# Redesigning a nanobody against a Bacteroidota signal transducing protein

The target is a signal transducing protein from Bacteroidota, or possibly one domain of it.

Target sequence: MRDWQSVFKDNREYRALIVKEVLEDLDMQPVIVNKKVSAYGFGNFEIFVAPDQVIRAIKIIKEEIKFE

Starting nanobody, numbered sequentially along the chain: QVQLQESGGGLVQAGGSLRLSCAASGHTSSISRMGWFRQAPGKEREFVGAIRWSSGSTSYADSVKDRFTISRDNAKNTVYLEMNNLKPEDTAVYYCAALERVGGSPSGTLYYIYWGQGTQVTVSS

Structure prediction before any mutation:
Amino acid sequence: MRDWQSVFKDNREYRALIVKEVLEDLDMQPVIVNKKVSAYGFGNFEIFVAPDQVIRAIKIIKEEIKFE
Amino acid sequence: QVQLQESGGGLVQAGGSLRLSCAASGHTSSISRMGWFRQAPGKEREFVGAIRWSSGSTSYADSVKDRFTISRDNAKNTVYLEMNNLKPEDTAVYYCAALERVGGSPSGTLYYIYWGQGTQVTVSS
Repeated sequence: MRDWQSVFKDNREYRALIVKEVLEDLDMQPVIVNKKVSAYGFGNFEIFVAPDQVIRAIKIIKEEIKFE
Repeated sequence: QVQLQESGGGLVQAGGSLRLSCAASGHTSSISRMGWFRQAPGKEREFVGAIRWSSGSTSYADSVKDRFTISRDNAKNTVYLEMNNLKPEDTAVYYCAALERVGGSPSGTLYYIYWGQGTQVTVSS
């Protein structure tokens, strides 16, 4: 893995921003990218992390963030 | 474990100002960030801004930069949203949110998001 990878996507910006805040709190360097390419809102917000953080980020997002 | 209560919403004319408050109670020692989101009818919930509890640093959505200011009163576990130069498009239910960080093990941390019930802000032209 040589490039930053997407570890989360959602069409709702606020959820992507929560993920970004959590990963930053854990001293990762997430980048949020808006992949919506049209005025109709198709696409997602995505969170990218460095290759060496991918497995940890996926686990955190899947198991450790309680949106409720 | 964390309860949030918003106050300060209401009706205001365009160009006016409002200050929202959000008091946190319960297990507040584990709060790492607090912030504000808003939702207008028929729209997605939208990030407004947040404050990191430890550093006091703030961040804002582009649509509210230079008009809204987030601050905190550490002794009261309260965060504020000062809204200036309000526009009709700022009309929404404003939700306070808190990010709680709970240590589970050396290799993991649990994050909980708490939401308040919301307070209505209506900006008339």

All structures and binding effects described here are computed predictions, not measurements.

## Y111F/Y112F

The first mutant removes the hydroxyl groups from the nanobody's Tyr111 and Tyr112, both in CDR3. The starting design, which serves as the reference, has no reliable placement on the target, so neither tyrosine has known partners.

Predicted binding is essentially unchanged. The mutant is no more firmly placed, and the reference stays.

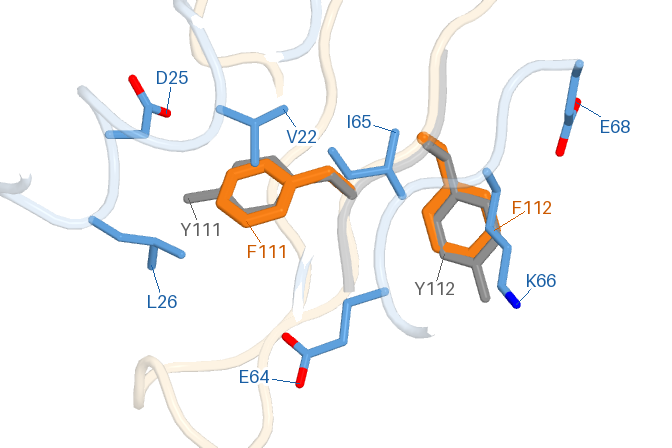
Y111F/Y112F, with old side chains in gray, new ones in orange and target residues in blue, including Val22, Asp25, Leu26, Glu64 and Lys66. Dashes in these pictures mark polar contacts in a single prediction; a bond that most other predictions lack is treated as absent in the text.

## Y112K

The nanobody's Tyr112, with no assignable contacts, gives way to a flexible, positively charged lysine.

The mutant comes out level with the reference in the prediction and is set aside. Adding this charge is not enough to settle the nanobody on a site.

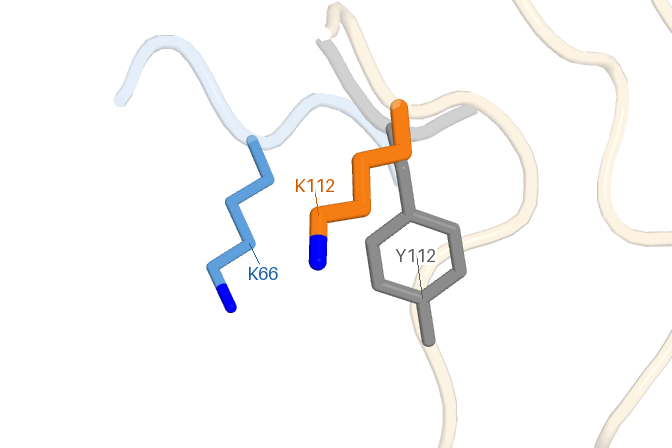
Y112K beside the target's Lys66.

## L110P

Leu110, another CDR3 residue without defined partners, becomes proline, which restricts the backbone.

Predicted affinity stays about the same. Stiffening the loop here yields no dependable binding mode, and the swap is dropped.

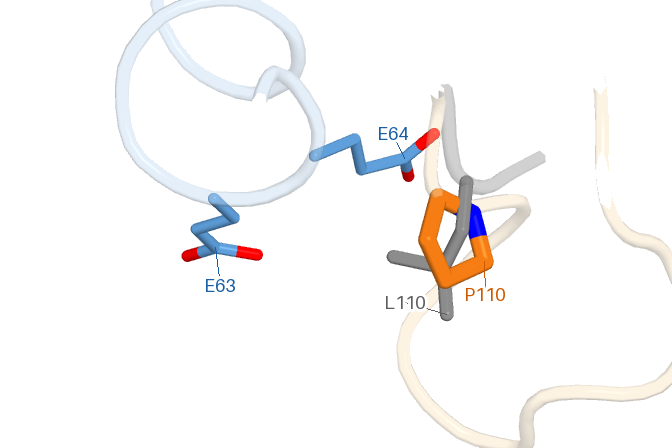
L110P near the target's Glu63 and Glu64.

## L110I

The same leucine becomes isoleucine, which is equally hydrophobic but branches closer to the backbone.

Again, predicted binding hardly moves, and the reference is retained. With the placement still uncertain, neither swap reveals much about what position 110 prefers.

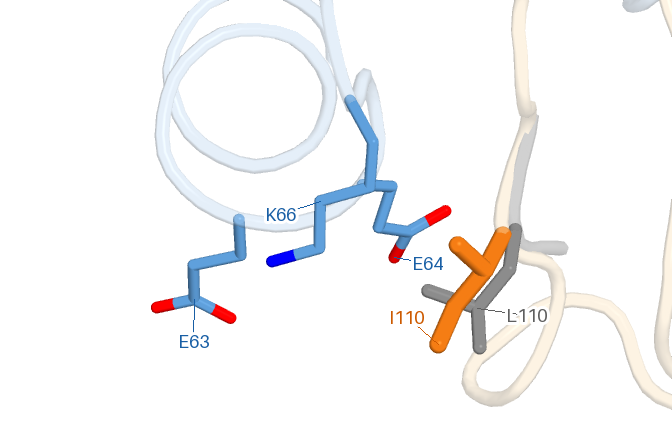
L110I with the target's Glu63, Glu64 and Lys66.

## G108M

Gly108 in CDR3, also without established contacts, is replaced by methionine, adding a long nonpolar side chain.

This mutant is neither a better nor a poorer predicted binder. The model remains too uncertain to give the methionine a partner, and glycine stays.

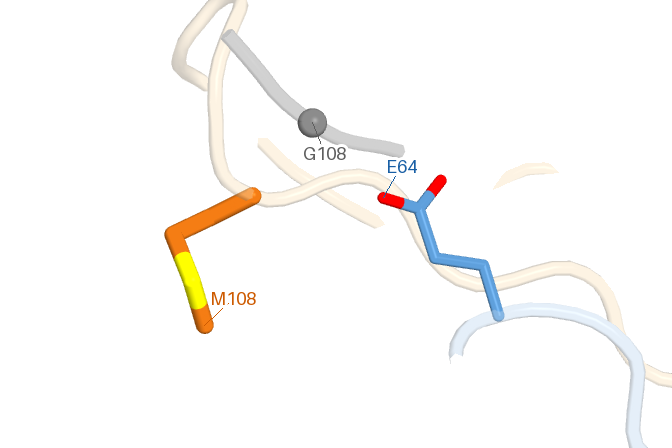
G108M near the target's Glu64.

## S32V/Y112K

This mutant combines the lysine at CDR3 position 112 with valine in place of Ser32 in CDR1. Neither original residue has a defined contact.

The pair comes out ahead in the prediction and becomes the reference. The nanobody now takes up a definite position, with Val32 against the target's helical Asp25 and Lys112 along the target's Lys66. Since Y112K alone made no difference, the valine appears to tip the balance, perhaps by offering more nonpolar surface than serine. Whether it would do so without the lysine is untested.

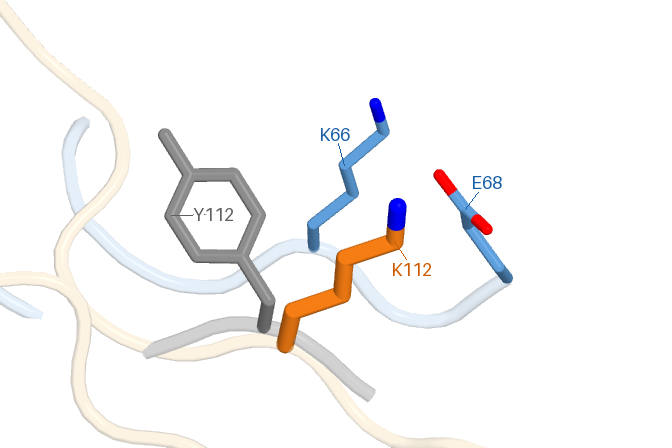
The Y112K swap of this pair, with the target's Lys66 and Glu68.

## Y111R

Arginine replaces the nanobody's Tyr111. In the reference, this tyrosine rests on the target's Val22, Asp25 and Leu26 and hydrogen-bonds to Asp25. Its backbone also forms hydrogen bonds with the backbone of Glu64 and Lys66 in a target loop.

Predicted affinity is lower, so the tyrosine stays. The mutant no longer has a reliable placement. Although acidic residues lie nearby, a flexible, charged side chain probably fits poorly where a flat ring covers the target's valine and leucine.

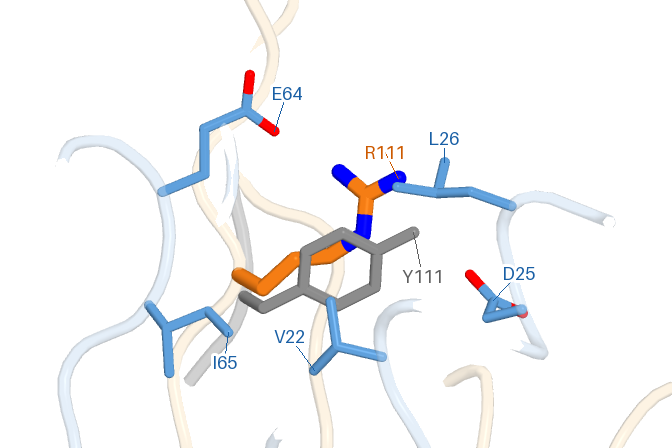
Y111R among the target's Val22, Asp25, Leu26, Glu64 and Ile65.

## K112F

The nanobody's Lys112, which lies along the target's Lys66, becomes phenylalanine.

Predicted binding is about the same, and the reference keeps its lysine. The ring leans on Lys66 too. This suggests a tolerant contact that either an aliphatic chain or a ring can supply, with no need for a positive charge.

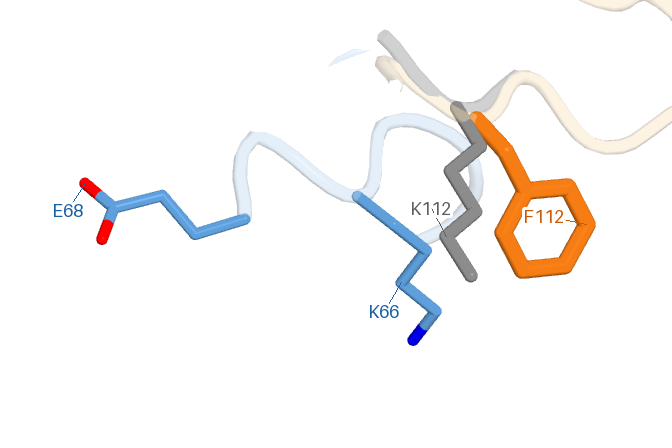
K112F beside the target's Lys66 and Glu68.

## V32L

Val32 in CDR1, which touches the target's Asp25, is enlarged to leucine.

The prediction puts the mutant on a par with the reference, and valine is retained. Leucine keeps the Asp25 contact, while the nanobody's Arg33 gains a salt bridge to the target's Glu24. An added contact evidently need not improve predicted binding, and the extra bulk seems to offer little here.

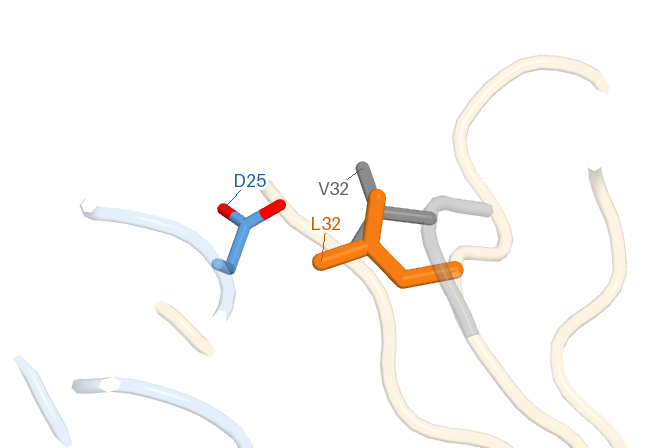
V32L against the target's Asp25.

## T109R

Thr109 in CDR3 only grazes the target's Glu64. It is replaced by the longer, positively charged arginine.

The mutant is a far better predicted binder and takes over as the reference. Arg109 lies against the target's Leu26 and Glu64 and forms a salt bridge with the glutamate. Arginine probably suits this spot because its hydrocarbon stem can cover the leucine while its charged tip meets the carboxylate. The gain comes even though the nanobody's Arg45 loses contact with the target's Tyr14.

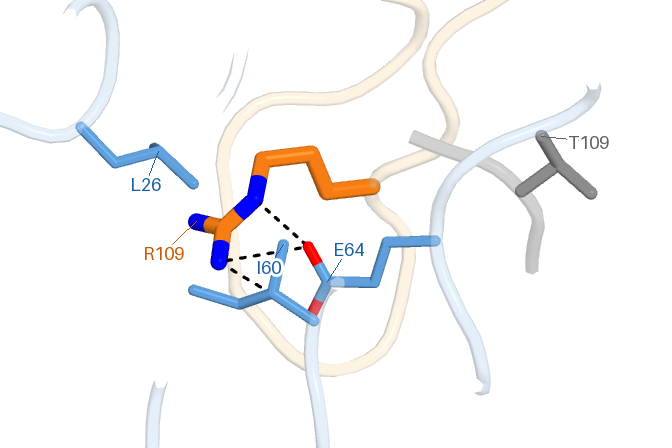
T109R with the target's Leu26, Ile60 and Glu64, the old binder superimposed on the new pose.

## R101Q/P106L

Both swaps fall in CDR3. Arg101, which forms a salt bridge with the target's Asp25, becomes neutral glutamine. Pro106, which only brushes the target's Glu64, becomes leucine.

Predicted binding is reduced, and neither swap is kept. Gln101 finds no consistent partner, and Leu106 remains at the fringe of Glu64. The nanobody also loses the Val32 contact and Arg33 salt bridge with the target's Asp25, along with Leu99's contact with the target's Glu21. Its framework Glu44 gains a salt bridge to the target's Lys36. A loosened hold on the acidic helix is a plausible cause, but losing the charge cannot be separated from losing the proline's rigidity.

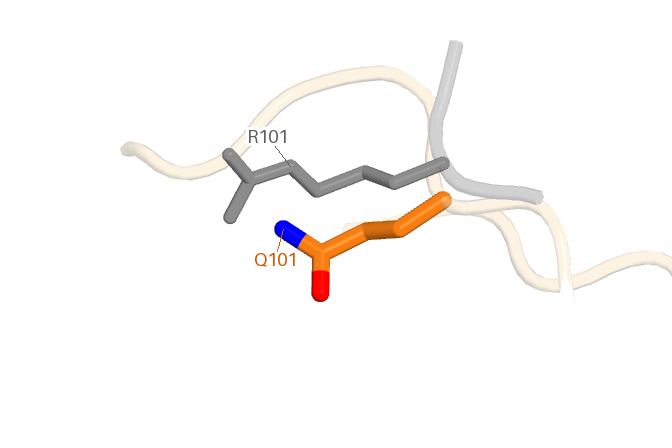
The R101Q swap, with the old binder superimposed on the new pose and no target residue near enough to be drawn.

## Y111N

The nanobody's Tyr111, seated on the target's Val22, Asp25 and Leu26 and paired through its backbone with Glu64 and Lys66, becomes the small, polar asparagine.

The mutant falls far behind in the prediction and is discarded. As with arginine, the placement becomes uncertain. Asparagine can form hydrogen bonds but lacks the ring's reach and surface, so both results point to aromatic packing as important. The earlier phenylalanine says little about the hydroxyl, because it was tried before the nanobody had a defined site.

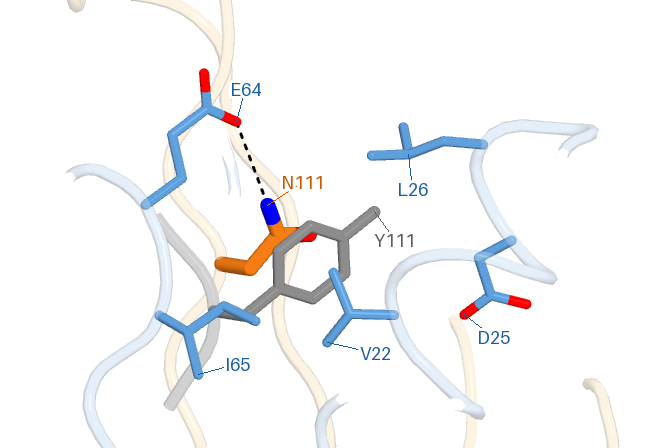
Y111N among the target's Val22, Asp25, Leu26, Glu64 and Ile65.

## R33K/R101W

Arg33 in CDR1 lies against the target's Glu21 and Asp25 and forms salt bridges with both, while Arg101 in CDR3 pairs with Asp25. They become lysine and tryptophan, respectively.

Predicted affinity is much lower, and the reference stands. No dependable binding mode remains. Lysine preserves the charge at 33, whereas tryptophan removes it at 101 and adds bulk. Both mutants lacking Arg101 fare poorly, which hints that its salt bridge matters, but each carries another swap that could be responsible.

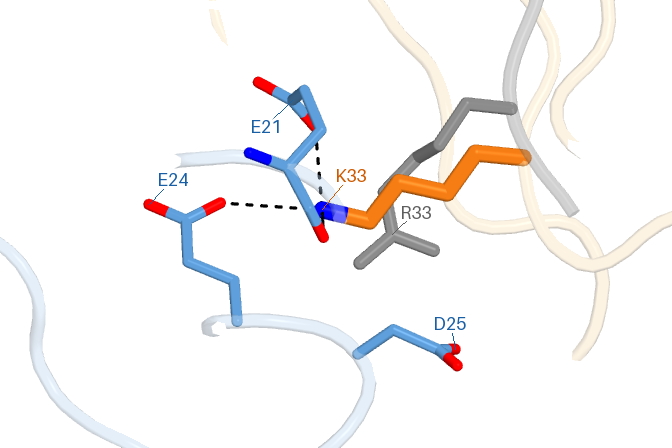
The R33K swap, with the target's Glu21, Glu24 and Asp25.

## R109P

Proline replaces the nanobody's Arg109, which touches the target's Leu26 and forms a salt bridge with Glu64.

The result is a far poorer predicted binder, so arginine stays. Pro109 still meets Leu26 but loses Glu64. Together with the threonine comparison, this suggests that reaching the glutamate with a positive charge is central to arginine's advantage, although proline may also distort the loop.

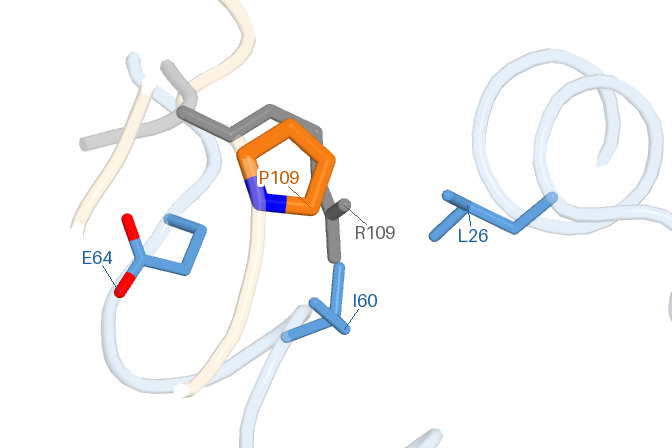
R109P with the target's Leu26, Ile60 and Glu64.

## R33D/K112I

The nanobody's Arg33, paired with the target's Glu21 and Asp25, is reversed in charge to aspartate. Its Lys112, resting on the target's Lys66, becomes isoleucine.

Predicted binding is roughly unchanged, and the swaps are not carried forward. Asp33 sits against Glu21, bringing like charges together, and Ile112 makes only glancing contact with Lys66. Meanwhile, Arg52 in CDR2 gains a salt bridge to Glu21, which may offset those drawbacks. The salt bridges of Arg33 thus appear replaceable.

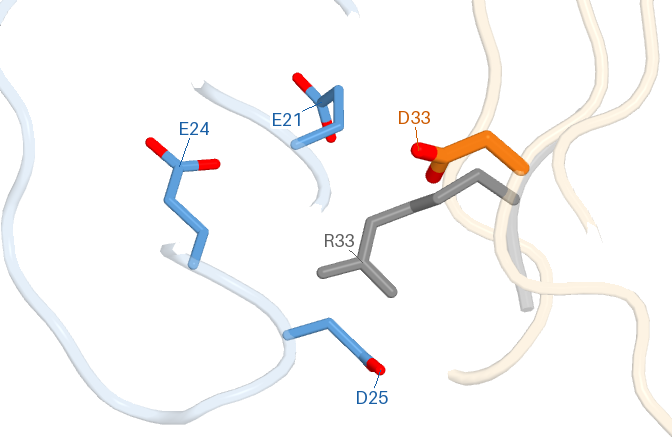
The R33D swap, facing the target's Glu21, Glu24 and Asp25.

## R33S

Arg33 alone is changed, trading the CDR1 side chain that pairs with the target's Glu21 and Asp25 for a small, neutral serine.

Predicted binding is improved, and this mutant becomes the reference. Ser33 hydrogen-bonds to Glu21, and the nanobody's Arg52 again forms a salt bridge with that glutamate. A short side chain at 33 probably makes room for Arg52, and serine does so without the repulsion that aspartate brings.

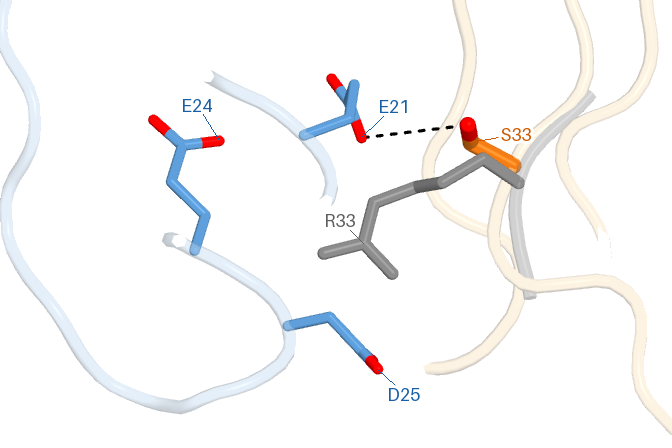
R33S facing the target's Glu21, Glu24 and Asp25.

## The resulting design and what the target favors

The best design carries S32V/R33S/T109R/Y112K. It is a far better predicted binder than the starting nanobody, although its modelled interface is only moderately certain.

Final sequence: QVQLQESGGGLVQAGGSLRLSCAASGHTSSIVSMGWFRQAPGKEREFVGAIRWSSGSTSYADSVKDRFTISRDNAKNTVYLEMNNLKPEDTAVYYCAALERVGGSPSGRLYKIYWGQGTQVTVSS

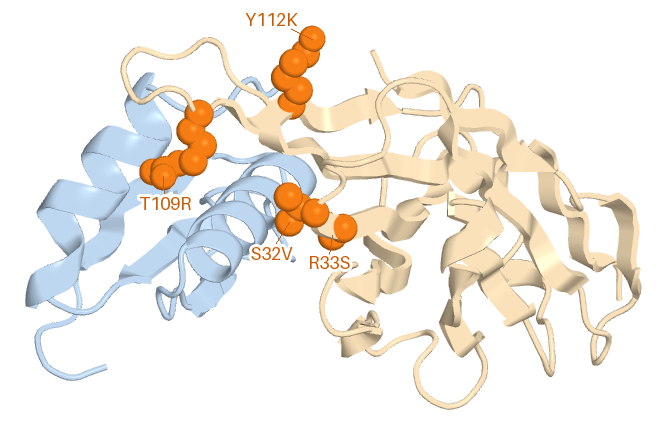
The whole final complex, with the target in pale blue, the nanobody in pale orange and side chains that differ from the start as orange spheres.

The predictions favor a binder that covers the target's nonpolar helical surface and pairs with the acidic residues around it. The clearest preferences lie in CDR3. Position 111 favors tyrosine, whose ring covers the target's Val22 and Leu26 while its backbone pairs with Glu64 and Lys66. Position 109 favors arginine, which spans the target's Leu26 and Glu64.

Along the acidic helix, the nanobody's Arg101 pairs with Asp25, and its Arg52 with Glu21 and Glu24. CDR1 does best with a small, neutral hydrogen-bonding residue at 33 and a modest hydrophobic one at 32. Position 112 accepts lysine or phenylalanine.

Other nonpolar contacts complete the modelled interface, though no swap tests them in this binding mode. The nanobody's Phe37, Phe47 and Trp115 cover the patch formed by the target's Tyr14 and Leu17. Its Leu99 meets the target's Glu21 and Val22, Leu110 meets Glu64, and Ile113 meets Ile18 and Phe67.

The predictions argue against arginine or asparagine at 111, against threonine or proline at 109 and, less firmly, against giving up Arg101. They also caution against adding positive charge wherever the target is acidic: arginine is favored at 109, where it both packs and pairs, but serine does better at 33, where another arginine can reach the same glutamate.